# Nanobody substitutions against bacterial ribosomal protein uL29

The target was the bacterial large ribosomal subunit protein uL29.

Target sequence: MSKQEISRLRELSQQELLDERQEAKQELFNLKFQWMATRQLSNTARLRLLRQKVARINTLLRERELEGEEVNA

Starting nanobody, numbered sequentially along the chain: QVQLVESGGGLVQAGGSLRLSCAASGRTSDIIMYGWFRQAPGKERDIVAAIDVSDGSTYYADSVKGRFTISRDNAKNTVYLQMNSLKPEDTAVYYCNAQIQPRGSDELFSSWGQGTQVTVSS

Here is the predicted structure of the unmutated complex.
Amino acid sequence: MSKQEISRLRELSQQELLDERQEAKQELFNLKFQWMATRQLSNTARLRLLRQKVARINTLLRERELEGEEVNA
Amino acid sequence: QVQLVESGGGLVQAGGSLRLSCAASGRTSDIIMYGWFRQAPGKERDIVAAIDVSDGSTYYADSVKGRFTISRDNAKNTVYLQMNSLKPEDTAVYYCNAQIQPRGSDELFSSWGQGTQVTVSS
């Protein structure tokens, strides 16, 4: 995942991160399913990049949860 | 290495129910999706249902929607296929399949069970 994409994700709102995560999960599912059903996948690197993107978004969401806990305490 | 063992097949009357199980063993942490396939005599093996390990998203073939449910028990590394309202056309050998991606790899592999026979009499 590029530094530019990581920086872009950090600038997204909470809802935008949730939306991006859902879109990434849907594409990830579609790629996994395509391979399972047909044994063909033209872009195997895309599957890895999407797994990385979901993991990054989960980390950002957790960081924001921890920041919110500190502010509210 | 991933091994899959199916169970729960048998003979059932039309309209009945069966629950298939697929127990996974070995390097199960590398599994990213499970599927159930079936093969009737003289036909190719067709996908019936699939479940994504990461978030539980599912797929069903049109012919089984509303009648079959795929589910998974993470603690037991077991995948289930609940089959309700069975029809004679559901008669087939049912196979469990695991889609495997080793960590740090773009390669994808499959592991298959030996199959379990389901026979639906009219």
């Amino acid at each position: 995942m590029s530094k530019q994409e990581i920086s872009r994700l950090r600038e997204l709102s909470q809802q935008e991160l949730l939306d991006e995560r859902q879109e990434a999960k849907q594409e990830l599912f579609n790629l996994k399913f395509q391979w399972m059903a047909t044994r063909q996948l033209s872009n195997t690197a895309r599957l890895r990049l999407l797994r990385q993107k979901v993991a990054r978004i989960n980390t950002l969401l957790r960081e924001r949860e921890l920041e919110g806990e500190e502010v509210n305490a | 290495q991933v091994q899959l063992v199916e169970s729960g097949g048998g003979l059932v009357q039309a309209g009945g129910s069966l629950r298939l199980s697929c127990a996974a063993s070995g390097r199960t942490s590398d599994i990213i999706m499970y599927g159930w396939f079936r093969q009737a005599p003289g036909k190719e093996r067709d996908i019936v249902a699939a479940i994504d390990v990461s978030d539980g998203s599912t797929y069903y073939a049109d012919s089984v929607k509303g009648r079959f449910t795929i589910s998974r028990d993470n603690a037991k590394n077991t995948v289930y296929l609940q089959m309700n309202s069975l029809k004679p056309e559901d008669t087939a050998v049912y196979y469990c399949n695991a889609q495997i991606q080793p960590r740090g790899s773009d390669e994808l592999f499959s592991s298959w069970g030996q199959g379990t026979q389901v026979t639906v009499s009219s």

All structures and outcomes described here were predicted by computation, and none was measured in an experiment.

## 1. N97->H and L108->F

Both substitutions were in the nanobody's CDR3, where N97 grazed target M36 and L108 packed against target W35 and L47. The modelled interface deteriorated sharply, so the starting design remained the current lead. No reliable pose emerged to show new contacts. A rigid phenyl ring may have fitted poorly in leucine's place, though the histidine could also have been responsible.

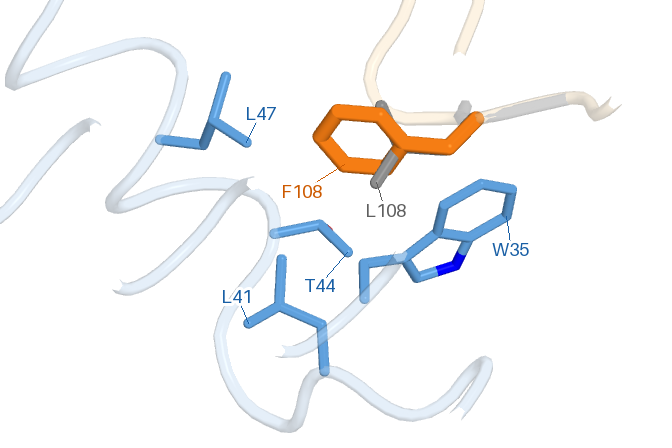
L108->F overlaid on the earlier pose near target W35, L41, T44 and L47, with the old side chain gray, the new one orange and target residues blue. Here and below, any dashes link polar atoms that lie close in one sampled model; the text counts only contacts that most of the models share.

## 2. Q99->R and D106->S

In CDR3, Q99 lay against target K32 and W35 and hydrogen-bonded to the K32 backbone. D106 rested on target T44 and A45 and formed a salt bridge with R48. The pair was strongly disfavored by the calculation, with no dependable binding geometry. Serine could not keep the salt bridge, and arginine brought positive charge toward a target lysine, so either may have hurt.

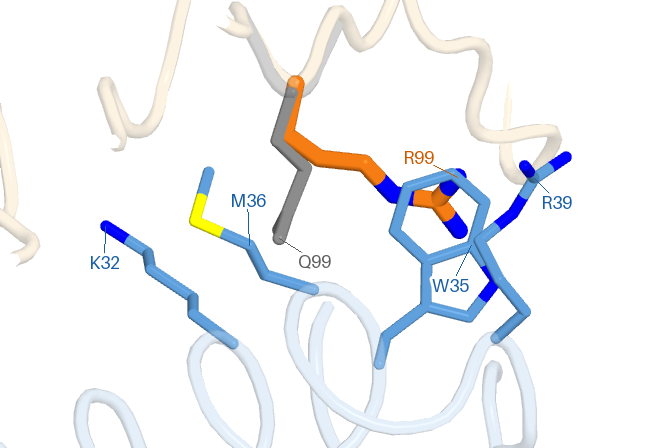
Q99->R superimposed on the earlier pose, with target K32, W35, M36 and R39.

## 3. Y34->N and L108->I

Y34 in CDR1 had only a glancing contact with target M36, while L108 sat on target W35 and L47. The modelled interaction got much weaker, and the pose was uncertain. Isoleucine branches closer to the backbone than leucine and may have packed differently. Losing the tyrosine ring could also have disturbed the nanobody's own structure.

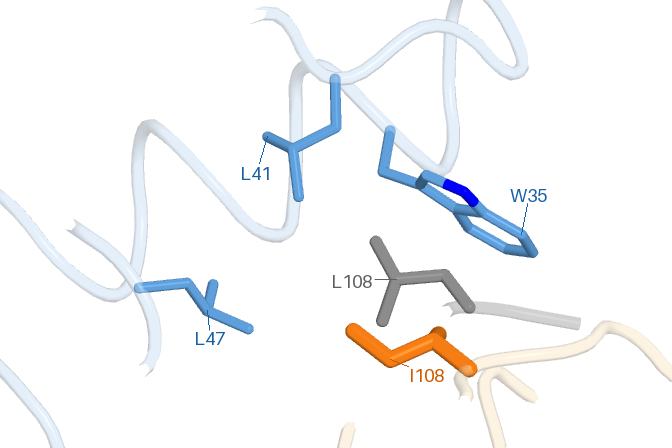
L108->I beside target W35, L41 and L47.

## 4. I32->V and L108->F

This design shortened CDR1 residue I32, which packed against target K32, and again replaced the leucine touching target W35 and L47. It was predicted to destabilize the complex severely and could not be placed with confidence. Phenylalanine at 108 had now failed with two different partners, which cast suspicion on the ring without isolating its effect.

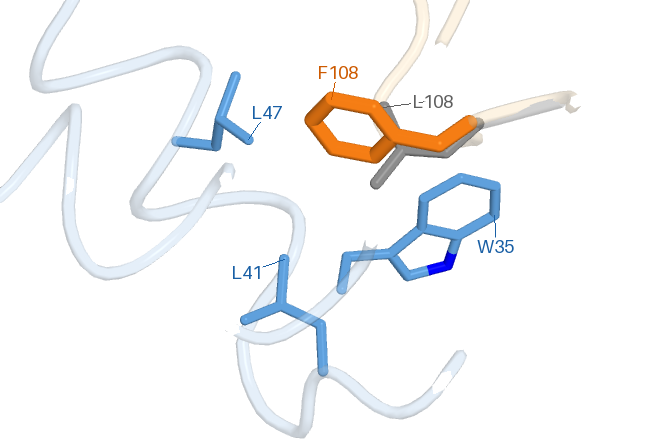
L108->F mapped onto the earlier pose, with target W35, L41 and L47.

## 5. S57->A and D106->V

S57 in CDR2 contacted target F29, and D106 met target T44, A45 and R48. These substitutions were computed to be unfavorable, though less drastically than the preceding ones. The new contacts could not be trusted. Valine resembles aspartate in size but has no charge to offer R48, a plausible cost alongside the loss of the serine hydroxyl.

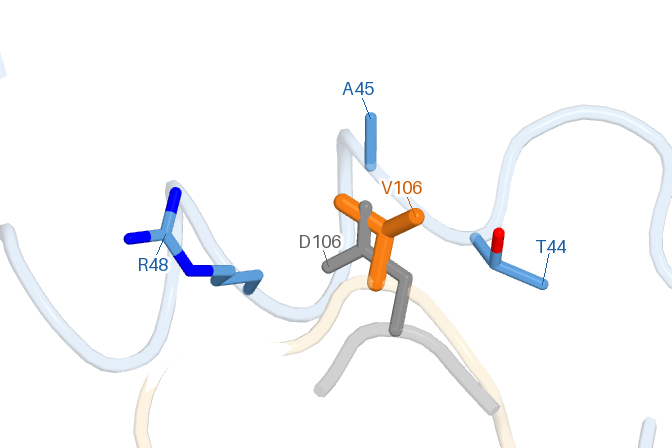
D106->V with target T44, A45 and R48.

## 6. D55->S and T58->A

These CDR2 residues were peripheral, with D55 brushing target K25 and T58 brushing target F29. The modelled interface was essentially unchanged, and the current lead was kept. S55 made no persistent target contact, A58 still skimmed F29, and nanobody A50 settled against target F33. Apparently neither original side chain had contributed much.

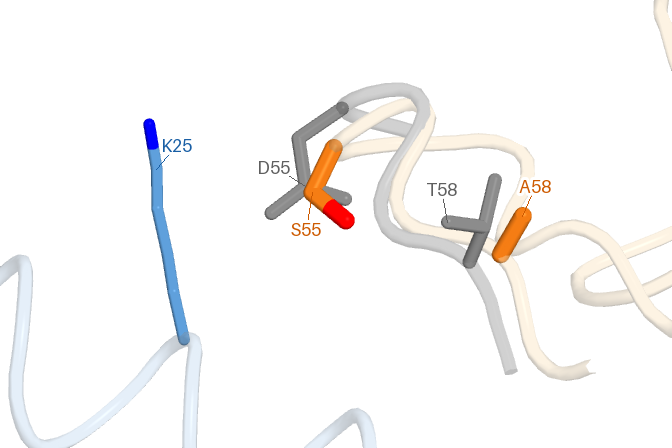
T58->A and D55->S, shown with target K25.

## 7. L108->R and S110->R

Both CDR3 residues packed on target W35, and L108 also reached target L47. The calculation heavily disfavored the double substitution and gave no convincing pose. Arginine can stack on tryptophan, but here the added charges probably suited neither the hydrophobic patch nor the nearby target R39.

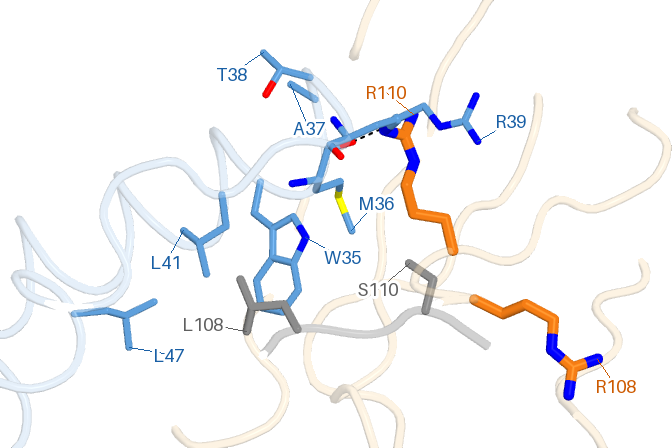
S110->R and L108->R among target W35, M36, R39, L41 and L47.

## 8. D52->F and D106->F

D52 in CDR2 packed against target F29 and K32 and made a salt bridge to that lysine, while D106 paired with target R48. The modelled interaction became far weaker, leaving the binding mode unresolved. Both charge pairs were necessarily removed, and the bulky rings may have added crowding.

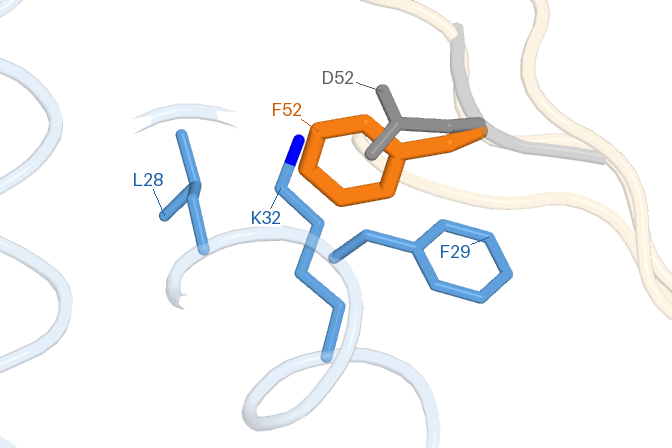
D52->F laid over the earlier pose, with target L28, F29 and K32.

## 9. A50->R and D106->I

A50 in CDR2 lay at the edge of contact with target F33 and M36, and D106 held its salt bridge to target R48. A large destabilization of the complex was predicted, without a credible pose. Arginine likely demanded too much room beside those nonpolar residues, while isoleucine could not balance the charge of R48.

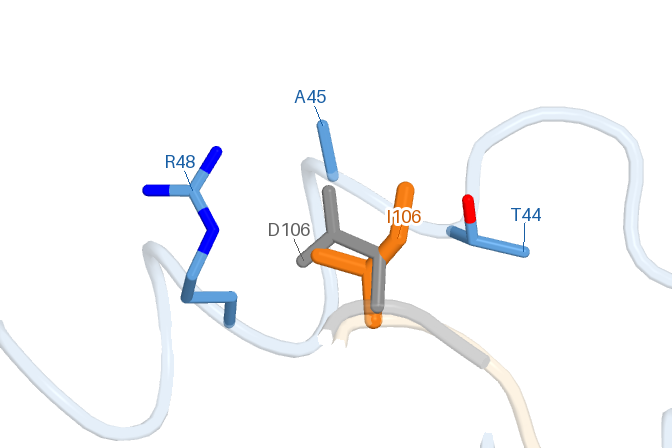
D106->I placed on the earlier pose, with target T44, A45 and R48.

## 10. D55->E and Y59->W

Within CDR2, D55 only just reached target K25, and Y59 packed on target F33. The modelled interface improved, making this design the current lead.

The longer E55 packed against K25 and formed a salt bridge, while W59 kept the F33 contact. Nanobody A50 also packed on F33, although D52 lost its packing against target K32. Either the new charge pair or tryptophan's broader aromatic face could have supplied the gain.

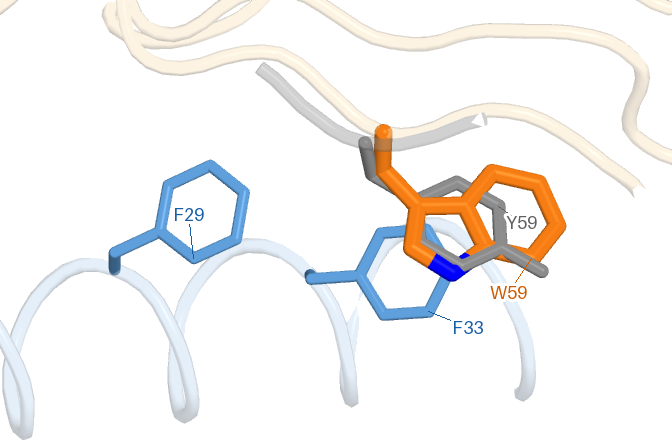
Y59->W next to target F29 and F33.

## 11. S54->M and Q99->A

S54 in CDR2 made slight contact with target K32. Q99 packed on target K32 and W35 and hydrogen-bonded to the lysine's backbone. Together the substitutions were predicted to stabilize the complex, and both joined E55 and W59 in the current lead.

Nanobody M54 reached a new patch formed by target K25, L28 and V54, while A99 retained only the W35 contact. Elsewhere, nanobody I32 gained packing on target L47, D106 packed on target T44, and Q101 added a backbone hydrogen bond with target R51. Methionine's nonpolar reach may have outweighed the lost hydrogen bond, or the smaller alanine may have let the loops settle closer.

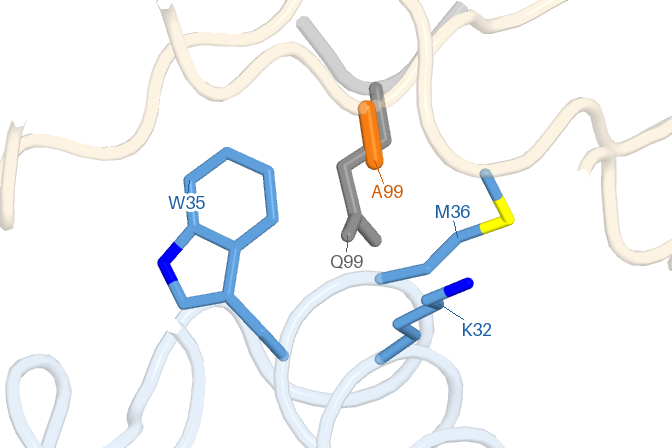
Q99->A with target K32, W35 and M36.

## 12. E55->D and S105->T

This design restored aspartate at 55, where glutamate had formed a salt bridge with target K25, and replaced CDR3 residue S105, which grazed target R48. The modelled interaction got stronger, so the current lead now carried M54, W59, A99 and T105.

D55 and T105 made only marginal contact with K25 and R48, respectively, but nanobody D52 regained its packing on target K32. These contacts did not clearly explain the gain. They did suggest that the K25 salt bridge was dispensable.

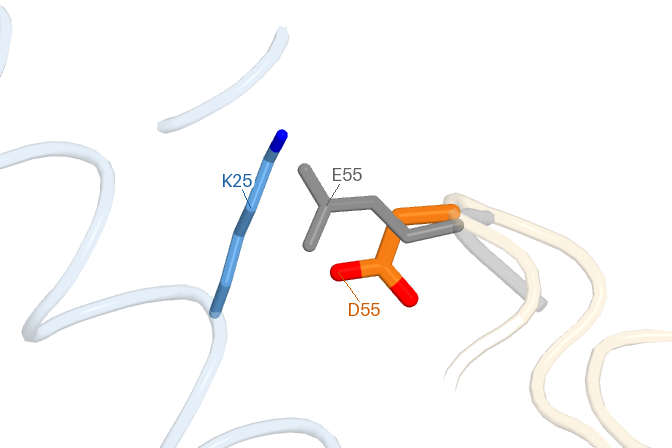
E55->D beside target K25.

## 13. I32->L and D52->N

Nanobody I32 now packed against target K32, L47 and R51 and had a backbone hydrogen bond to K32. D52 touched target F29 and formed a salt bridge with the same lysine. The pair was computed to be highly unfavorable, and no reliable pose remained. Although both substitutions roughly preserved size, asparagine removed the charge and leucine shifted a branch, either of which may have upset the fit around K32.

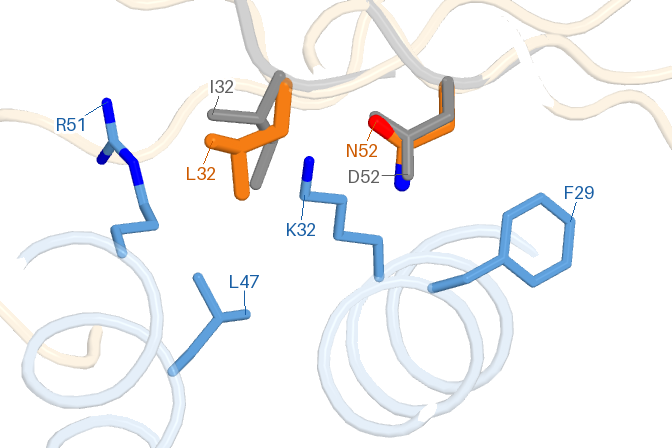
I32->L and D52->N overlaid on the earlier pose, with target F29, K32, L47 and R51.

## 14. M33->Y and W59->L

CDR1 residue M33 nestled among target F29, K32, F33 and M36, while W59 by now covered both phenylalanines. The modelled interface deteriorated greatly, and the nanobody's placement became uncertain. Tyrosine may have been too wide and rigid for methionine's site, and leucine offered the target rings less surface than tryptophan.

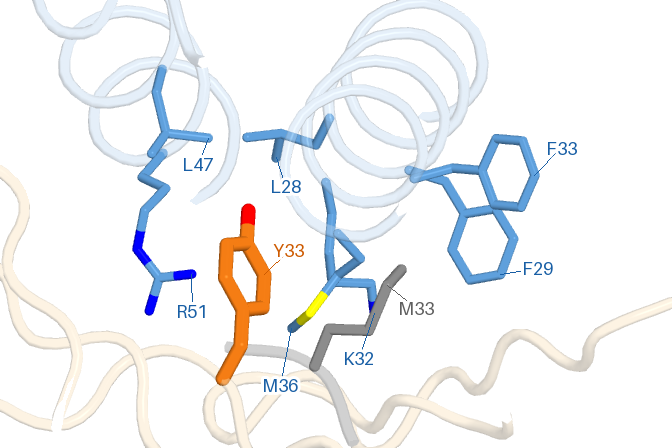
M33->Y surrounded by target L28, F29, K32, F33, M36, L47 and R51.

## 15. M33->Y and G35->V

The methionine between target F29, K32, F33 and M36 was replaced again, this time with nanobody G35, a CDR1 residue that lightly touched target M36. This combination was strongly disfavored by the calculation and yielded no trustworthy pose. A second failure with tyrosine was consistent with a tight site at 33, but valine could also have crowded the space that glycine left open.

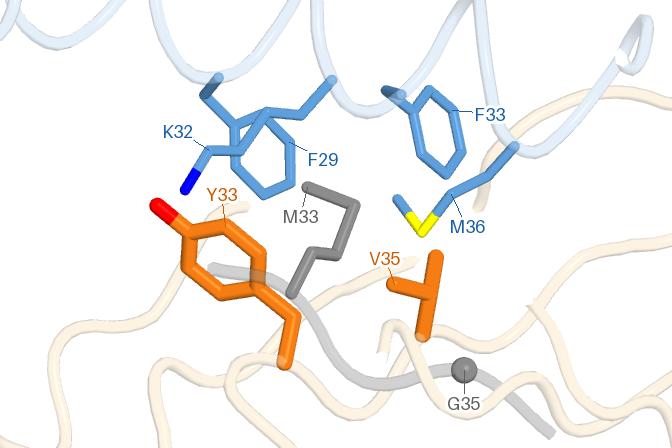
M33->Y and G35->V with target F29, K32, F33 and M36.

## 16. L108->M and F109->I

In the current lead, L108 packed on target W35, L41, T44 and L47, and its CDR3 neighbor F109 made a backbone hydrogen bond to W35. Predicted binding stayed about level, and neither substitution was carried forward.

M108 kept the leucine's contacts except L41. I109 merely brushed W35 without the hydrogen bond, while nanobody Q101 gained one to the backbone of target T44. Methionine's flexible, nonpolar chain probably adapted to the space that leucine had filled.

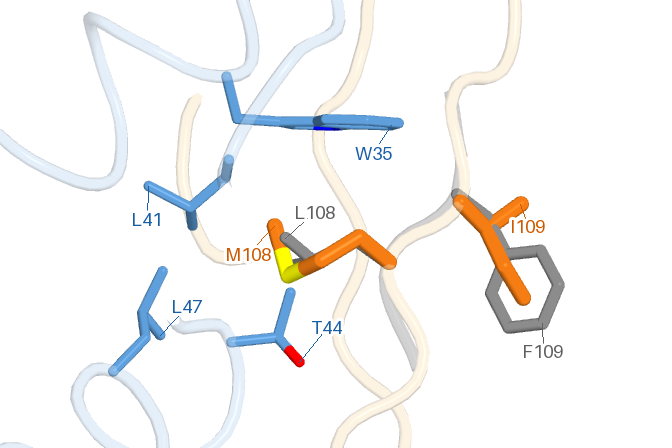
L108->M and F109->I with target W35, L41, T44 and L47.

## 17. G35->L and D106->S

Nanobody G35 skimmed target M36. D106 packed against target T44, A45 and R48, with a backbone hydrogen bond to T44 and a salt bridge to R48. The modelled interaction got far weaker, with no dependable pose, and the current lead stood. Leucine may have overfilled the glycine's position, while serine again gave up the charge pair.

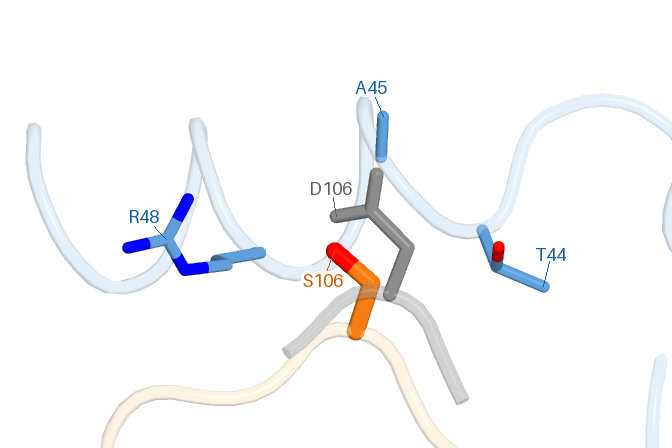
D106->S near target T44, A45 and R48.

## What the predictions favored against uL29

Design 12 was the best overall. It differed from the start by S54->M, Y59->W, Q99->A and S105->T, and its confidently modelled interface was computed to be far more favorable.

Final sequence: QVQLVESGGGLVQAGGSLRLSCAASGRTSDIIMYGWFRQAPGKERDIVAAIDVMDGSTWYADSVKGRFTISRDNAKNTVYLQMNSLKPEDTAVYYCNAAIQPRGTDELFSSWGQGTQVTVSS

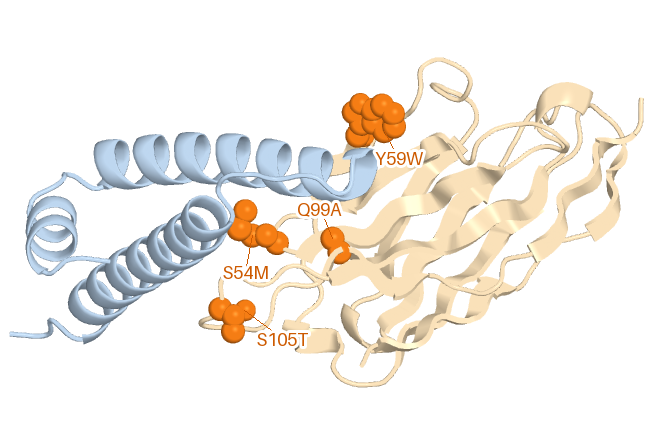
The whole final complex, with the target pale blue, the nanobody pale orange and side chains that differ from the start as orange spheres.

The predictions favored nonpolar coverage of the target's helices. Nanobody M33, A50 and W59, with framework residues F37 and I47, covered the patch around target F29, F33 and M36. Nanobody I32 packed against target K32, L47 and R51, and M54 extended the interface to target K25, L28 and V54. Position 108, facing target W35 and L47, suited leucine and tolerated methionine.

The favored polar contacts were salt bridges from nanobody D52 to target K32 and from D106 to target R48, along with hydrogen bonds from Q101 to target R51. Every design that replaced either aspartate was disfavored, whereas position 55 needed no salt bridge and position 99 could be as small as alanine.

Substitutions always came in pairs, so individual assignments remain inferences. With that limit, the predictions favored keeping both aspartates, isoleucine at 32, flexible methionine at 33, small residues at 35 and 50, and an aromatic ring at 59. They argued against phenylalanine or isoleucine at 108, and against arginine at 50, 99, 108 or 110 on this already basic target surface.